# A nanobody against a DUF2203 protein

How does a binder cover greasy side chains without stranding the polar groups among them? That is the problem posed by this site on a DUF2203 domain-containing protein from an Acidobacteriota bacterium. Its strands, a neighboring helix and a loop near the N-terminus mix hydrocarbon surface with charges and amides, which are costly to bury without partners.

Every structure and outcome here comes from prediction, and no binding has been measured. Residues are numbered sequentially along each chain, not by an antibody scheme.

Target sequence: MDAEPSEPKLFTVQEAQEVVEKIRPMVDRMLRAFSQIREEIESATHEKSLQPGDSEVAQRLESRGVAPRLLKEINGTIQAIQSYGCVVNGPEVGLIDFPCLLGNEIVFLCWKFGEPKIGHWHRIPDGFAGRRALLERDDGAQSVTIVH

Starting nanobody, the first running best: QVQLVESGGGSVQAGGSLRLSCAASGNISSIKVMGWFRQGPGKEREGVASIYRQYNQPYYTDSVKGRFTISQDNAKNTIYLQMNSLKPEDTAMYFCAGLSSYTDNPFDPDSYDYWGRGTQVTVSS

Co-folded model of the target and the binder:
Amino acid sequence: MDAEPSEPKLFTVQEAQEVVEKIRPMVDRMLRAFSQIREEIESATHEKSLQPGDSEVAQRLESRGVAPRLLKEINGTIQAIQSYGCVVNGPEVGLIDFPCLLGNEIVFLCWKFGEPKIGHWHRIPDGFAGRRALLERDDGAQSVTIVH
Amino acid sequence: QVQLVESGGGSVQAGGSLRLSCAASGNISSIKVMGWFRQGPGKEREGVASIYRQYNQPYYTDSVKGRFTISQDNAKNTIYLQMNSLKPEDTAMYFCAGLSSYTDNPFDPDSYDYWGRGTQVTVSS
Repeated sequence: MDAEPSEPKLFTVQEAQEVVEKIRPMVDRMLRAFSQIREEIESATHEKSLQPGDSEVAQRLESRGVAPRLLKEINGTIQAIQSYGCVVNGPEVGLIDFPCLLGNEIVFLCWKFGEPKIGHWHRIPDGFAGRRALLERDDGAQSVTIVH
Repeated sequence: QVQLVESGGGSVQAGGSLRLSCAASGNISSIKVMGWFRQGPGKEREGVASIYRQYNQPYYTDSVKGRFTISQDNAKNTIYLQMNSLKPEDTAMYFCAGLSSYTDNPFDPDSYDYWGRGTQVTVSS
């Protein structure tokens, strides 16, 4: 096993935005794979009047090879996205976090699929629900700021 | 598989200090977040402190900020909880927990994969 670097990649807002543009189609593909799983569950459920949690639904999906193939695609896409140094925190809804240094604290720049650009950040334990908007500087640039 | 073993619990007078240790063994290279939780009598298990190992970055719940310090020693695969200015309300069973994936919610016990058996801390008034 090769050791990971001891220092994580830390992003500026600009660097994170550049990665967002590269990963946007990968996140889209990942979300489509989740959507296809949901459609296959629905189809198998309606065809036999089953419920989504019934063991027969899982069995039918496995016999068709759909769930293993789509799960492999999702996992591979997650790994590819994370190879840029970001974190896939909510793969089913397309939540991507980018480590960023704010003063002496590492925080996450936060992007959700569908947002046109990175516009928020949060302290790691605050999560998506506690995200705060980036502050715009006088020159139009965006920055993370410390709240006292 | 990862095993976590806590030590360092005991009884202490209010205002005193204790240092808890949690030694990790097994496939520990996969553990990304570690934390301390506690469960007092008749209460639910609650978060105390967490550390994101890759970032060496600690977080604390409000009830312990300024009094407790979480730290790690990667050479020993051990995390610590230094507990100062202890209060009777800190009396609880303290648990070490480990997580092999990422979380935005490090104080939610449901986020964690691995748990130790706990060590008792009793603070008398």

## CDR2 and the mixed surface beneath it

What does Q54R do at the edge of the site? The binder's Gln54, in CDR2, rests against Pro8 in the target's N-terminal loop. The score is essentially unchanged, so the starting design stays. Arg54 lies against the target's Pro5 instead, while the binder's Tyr102 loses touch with target Asn89 and Phe108. Any benefit at the edge may be offset by those losses.

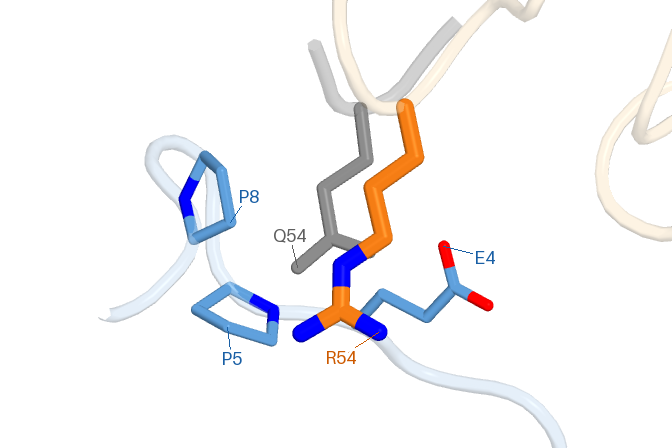
Q54R beside target Glu4, Pro5 and Pro8, with the old side chain in gray, the new one in orange and target residues in blue. These views use one predicted model apiece and draw its polar contacts as dashes; a bond that most other predictions lack is treated as absent in the text.

How do Y52Q, Y55S, Y59Q and D104I fare together? The binder's Tyr52 touches target Ile124, and Tyr55 sits among Pro8, Ile106, Phe108 and Ile124. Tyr59 hydrogen-bonds to target Glu105 and covers Arg123, Ile124 and Pro125. In CDR3, Asp104 hydrogen-bonds to target Asn89 and touches Gly127, but lies near the similarly charged Asp97.

The calculation disfavors this candidate and cannot place it reliably on the target. Losing three aromatic rings probably outweighs any relief of charge repulsion, though the substitutions cannot be judged separately.

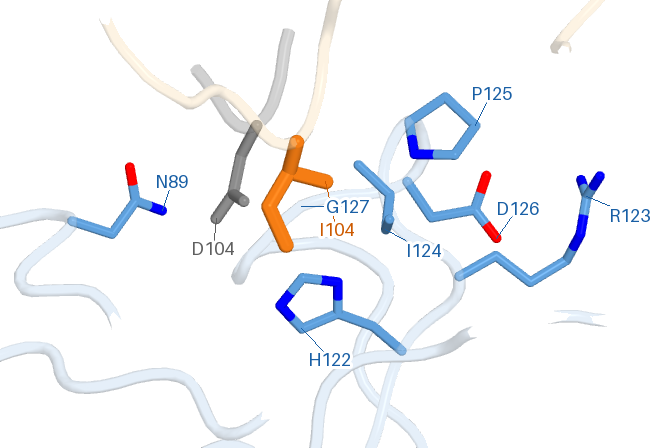
D104I, laid onto the earlier design's pose, with target Asn89 and the stretch from His122 to Gly127.

What happens with Y55M alone? The binder's Tyr55 fills the hydrophobic patch around target Ile106 and Phe108. The candidate is inferior by the score, and its docking is uncertain. Methionine is also hydrophobic, but its flexible chain may be a poor stand-in for a broad, rigid ring.

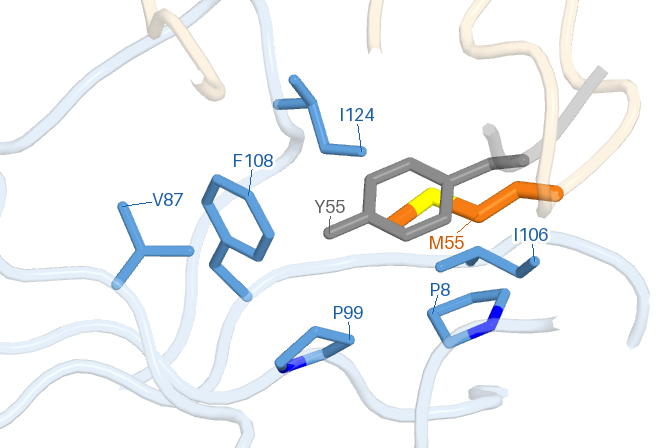
Y55M with target Pro8, Val87, Pro99, Ile106, Phe108 and Ile124.

## CDR3 beside the target's Asn89

What comes of T103L? The binder's Thr103, in CDR3, only grazes target Ile124. The calculation strongly favors this candidate, which becomes the running best. Leu103 settles against Asn89 on a target strand, and the binder's Tyr52 gains contact with target Pro125. Leucine's extra length plausibly bridges a gap that threonine leaves open. Even a polar residue such as asparagine offers surface for a hydrocarbon to lean on.

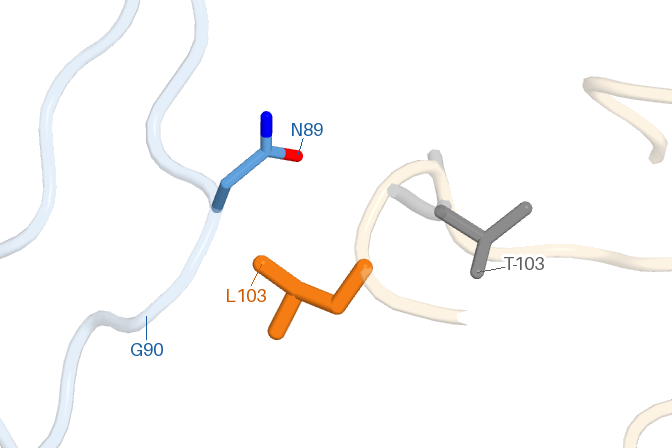
T103L next to target Asn89 and Gly90.

How does L103V compare? The binder's Leu103 lies against target Asn89, and valine is one carbon smaller. This candidate is inferior by the score, so leucine stays. Val103 makes no lasting contact, the binder's Tyr52 lets go of target Pro125, and Tyr102 loses target Phe108. Valine branches close to the backbone, as threonine does, and seems to lack the reach.

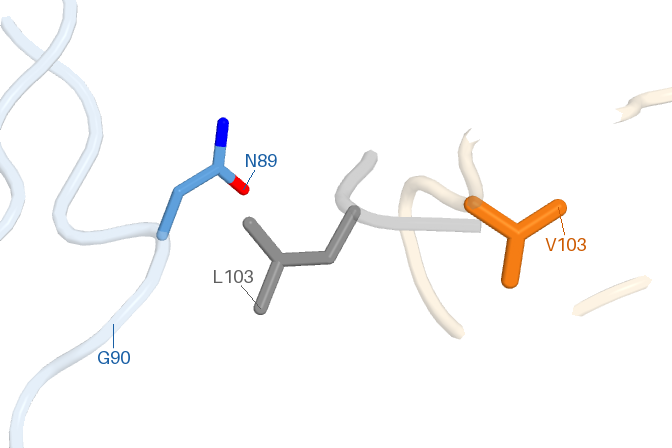
L103V next to target Asn89 and Gly90.

## The aromatic side chains and their neighbors

What is the effect of Y52H, Y55F, Y59F and N105Q? In the running best, the binder's Tyr52 covers target Ile124 and Pro125, Tyr55 has added Pro99 to its patch, and Tyr59 bonds to Glu105. The binder's Asn105 merely brushes target Pro125.

The calculation heavily disfavors the set and yields no dependable arrangement of the complex. Each tyrosine position keeps a ring, but phenylalanine cannot make the hydrogen bond to target Glu105, and histidine is smaller and more polar. Either could matter, although neither is tested alone.

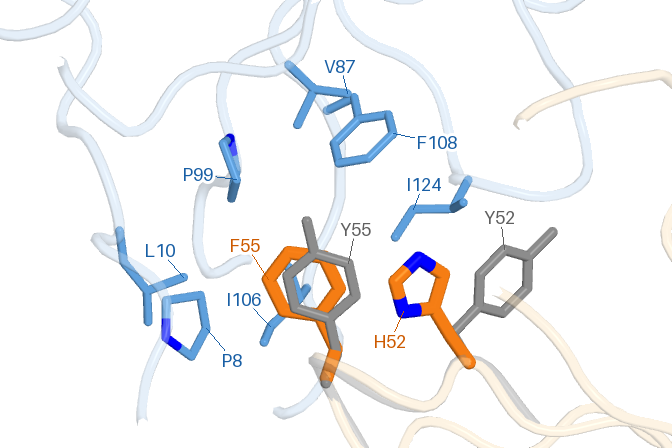
Y55F and Y52H, laid onto the earlier design's pose, with target residues including Pro8, Ile106, Phe108 and Ile124.

And R53V, Y55F, Y102K and L103R together? The binder's Arg53 has no stable partner on the target, while Tyr55 occupies its hydrophobic patch. Tyr102 lies across target Val87, Asn89 and Phe108, and Leu103 also meets Asn89.

By the score, this candidate is far inferior. Phe55 keeps the tyrosine's contacts and Val53 stays clear of the target. Lys102 and Arg103, however, find no lasting hold, and the binder's Tyr52 loses target Pro125. The likeliest explanation is that charged side chains in CDR3 suit this partly greasy surface poorly, though the individual effects remain unresolved.

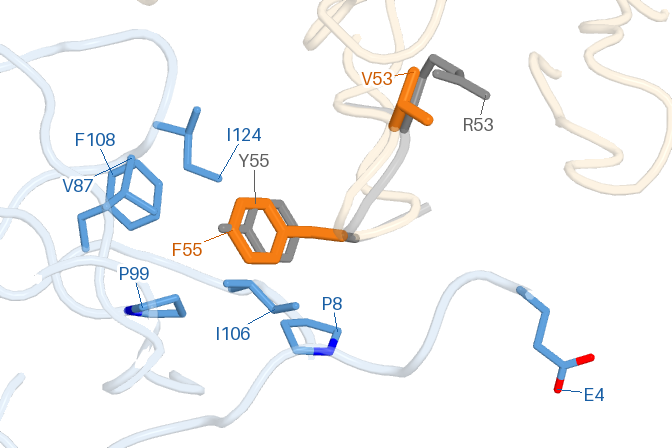
Y55F and R53V with target residues including Glu4, Pro8, Ile106, Phe108 and Ile124.

## The N-terminal loop, the strands and the helix

What does Q54R do with Leu103 in place? The binder's Gln54 still touches only target Pro8. The calculation favors this candidate, and it becomes the running best. Arg54 keeps Pro8, extends along target Glu4 and hydrogen-bonds to the backbone of Pro5. A long, positive side chain plausibly suits this acidic loop. The same substitution is neutral in the starting design, so its value appears to depend on the rest of the interface.

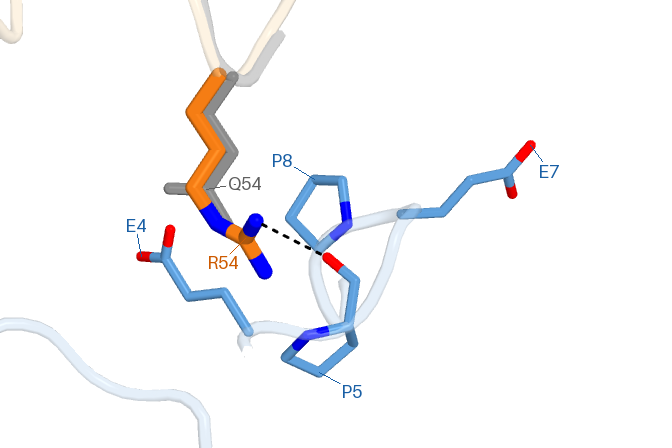
Q54R with target Glu4, Pro5, Glu7 and Pro8.

How does L103V behave alongside Arg54? The binder's Leu103 again rests on target Asn89. The candidate is inferior by a wide margin in the score. Val103 gives up Asn89 and only skims target Ile124, much as the original threonine does. This supports the inference that leucine's reach is useful here.

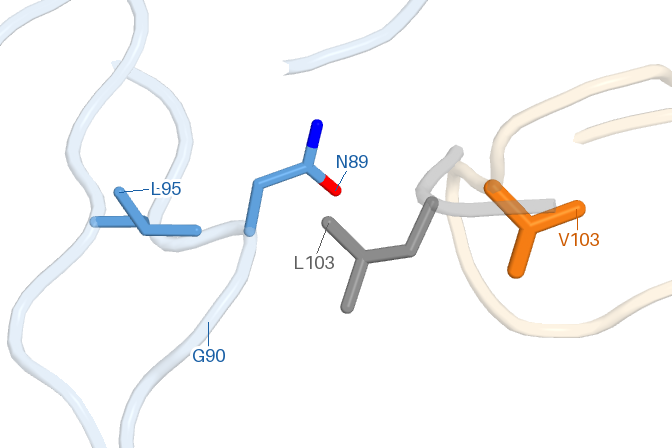
L103V with target Asn89, Gly90 and Leu95.

What follows from Y55L? The binder's Tyr55 contacts target Pro8, Pro99, Ile106, Phe108 and Ile124, spanning loop, strands and helix. The calculation strongly disfavors the substitution and finds no convincing way to dock the candidate. Together with the methionine result, this suggests that hydrophobicity alone is insufficient and that the patch calls for a broad, flat ring.

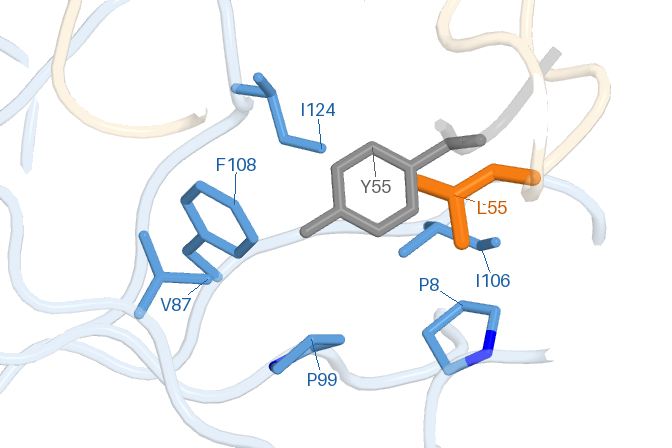
Y55L with target Pro8, Val87, Pro99, Ile106, Phe108 and Ile124.

What about Y59L? The binder's Tyr59 hydrogen-bonds to target Glu105 and lies against that residue, Arg123 and Pro125. The score marks this candidate as greatly inferior, and its position on the target is uncertain. Tyrosine seems to do two jobs here, covering surface with its ring and pairing with the carboxylate through its hydroxyl. Leucine removes both features, so their shares cannot be separated.

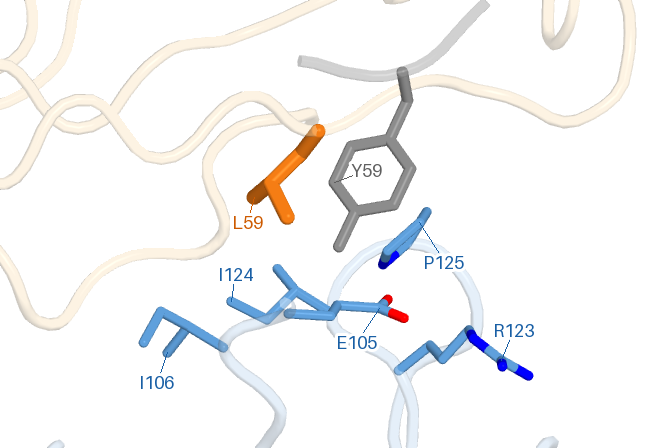
Y59L with target Glu105, Ile106, Arg123, Ile124 and Pro125.

## The loops around the contact surface

What do S30N, R53P, P58A and N105S bring? The binder's Ser30 is in CDR1, Arg53 and Pro58 are in CDR2, and Asn105 is in CDR3. None touches the target consistently in the running best.

The candidate is superior by the score, and all four substitutions are carried forward. Ser105 brushes target Pro125 and the others still have no regular partner, so contacts do not explain the gain. Moving a proline within CDR2 might alter the loop's shape, but no single substitution can be credited.

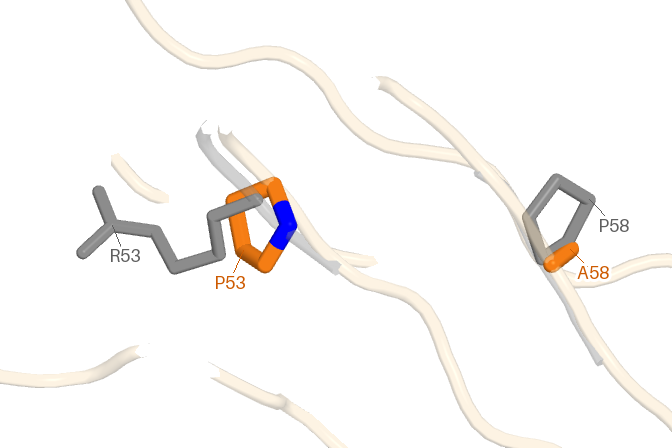
R53P and P58A, with no target residue near enough to be drawn.

Where do S100E, L103A, S105G and S111V lead? All are in the binder's CDR3, where Leu103 meets target Asn89, Ser105 grazes target Pro125, and Ser100 and Ser111 have no steady contacts.

The calculation rates the candidate about level with the running best, which is kept. Ala103 loses Asn89, Gly105 still grazes Pro125, and Glu100 and Val111 gain no partners. Elsewhere, the binder's Ile28 and Ile31 form backbone-to-backbone hydrogen bonds with target Met1 and Asp2, respectively. These may compensate for the missing leucine, which is evidently not essential in every setting.

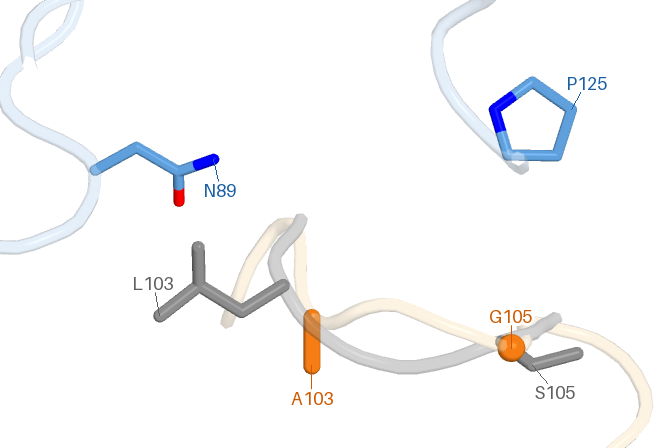
L103A and S105G with target Asn89 and Pro125.

How does the combination of R54H, Y55H, Y59W and L103I perform? The binder's Arg54 lies along target Glu4 and Pro8, now bonding to the backbone of Ser6. Tyr55 fills the hydrophobic patch, Tyr59 bonds to target Glu105, and Leu103 leans on target Asn89.

This candidate is sharply disfavored by the calculation, with no trustworthy placement on the target. Histidine is shorter than arginine and more polar than tyrosine, tryptophan lacks the hydroxyl, and isoleucine branches nearer the backbone than leucine. Any of these differences could contribute.

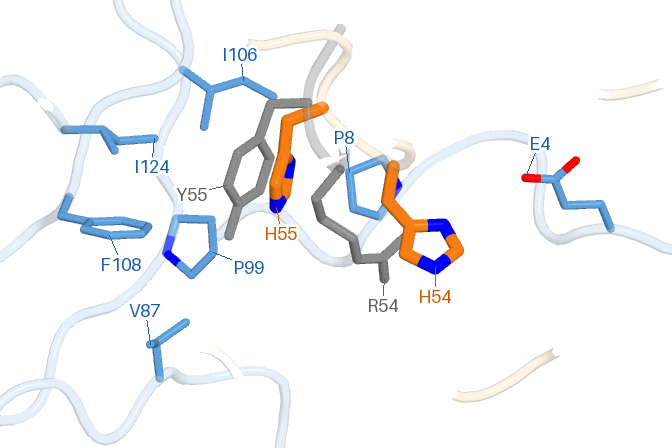
Y55H and R54H with target residues including Glu4, Pro8, Ile106, Phe108 and Ile124.

Does V33A make a difference? The binder's Val33, in CDR1, has no sustained contact with the target. The score hardly moves, and the running best keeps its valine. Ala33 makes no lasting contact either, consistent with a position that contributes little to the interface directly.

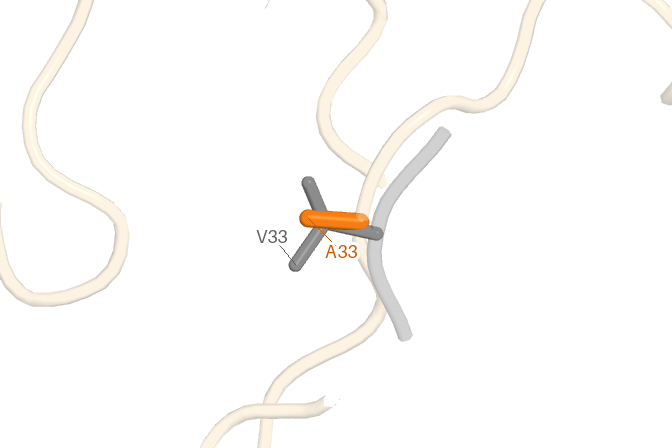
V33A, with no target residue close enough to appear.

## The whole interface

The best design overall carries S30N, R53P, Q54R, P58A, T103L and N105S. It is far superior to the start by the score, and its interface is predicted with confidence.

Final sequence: QVQLVESGGGSVQAGGSLRLSCAASGNISNIKVMGWFRQGPGKEREGVASIYPRYNQAYYTDSVKGRFTISQDNAKNTIYLQMNSLKPEDTAMYFCAGLSSYLDSPFDPDSYDYWGRGTQVTVSS

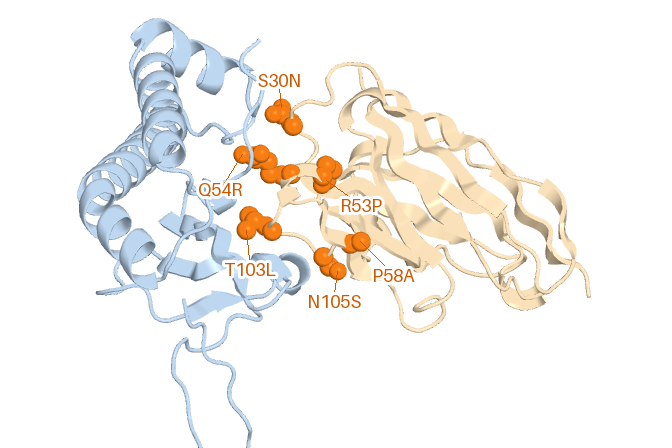
The final complex, with the target in pale blue, the binder in pale orange and side chains that differ from the start as orange spheres.

What does this target want from a binder? The predictions favor an aromatic core with well-placed polar groups. The binder's position 55 calls for a broad ring against target Pro8, Pro99, Ile106, Phe108 and Ile124. Position 59 suits tyrosine, which bonds to target Glu105 while covering Arg123 and Pro125.

The binder's Tyr52 and Pro106 rest on the target helix, Tyr102 covers target Val87, Asn89, Phe108 and Ile124, and Gln57 bonds to the backbone of target Ile106. None of these four is varied alone, so their importance is inferred mainly from contacts. At the margins, the calculation favors leucine at binder position 103, reaching target Asn89, and with it arginine at 54, beside the target's acidic loop.

The predictions argue against aliphatic replacements for the binder's Tyr55 or Tyr59, and against valine at 103. They also caution against changing several contacting tyrosines at once and, less directly, against positive charges at binder positions 102 and 103.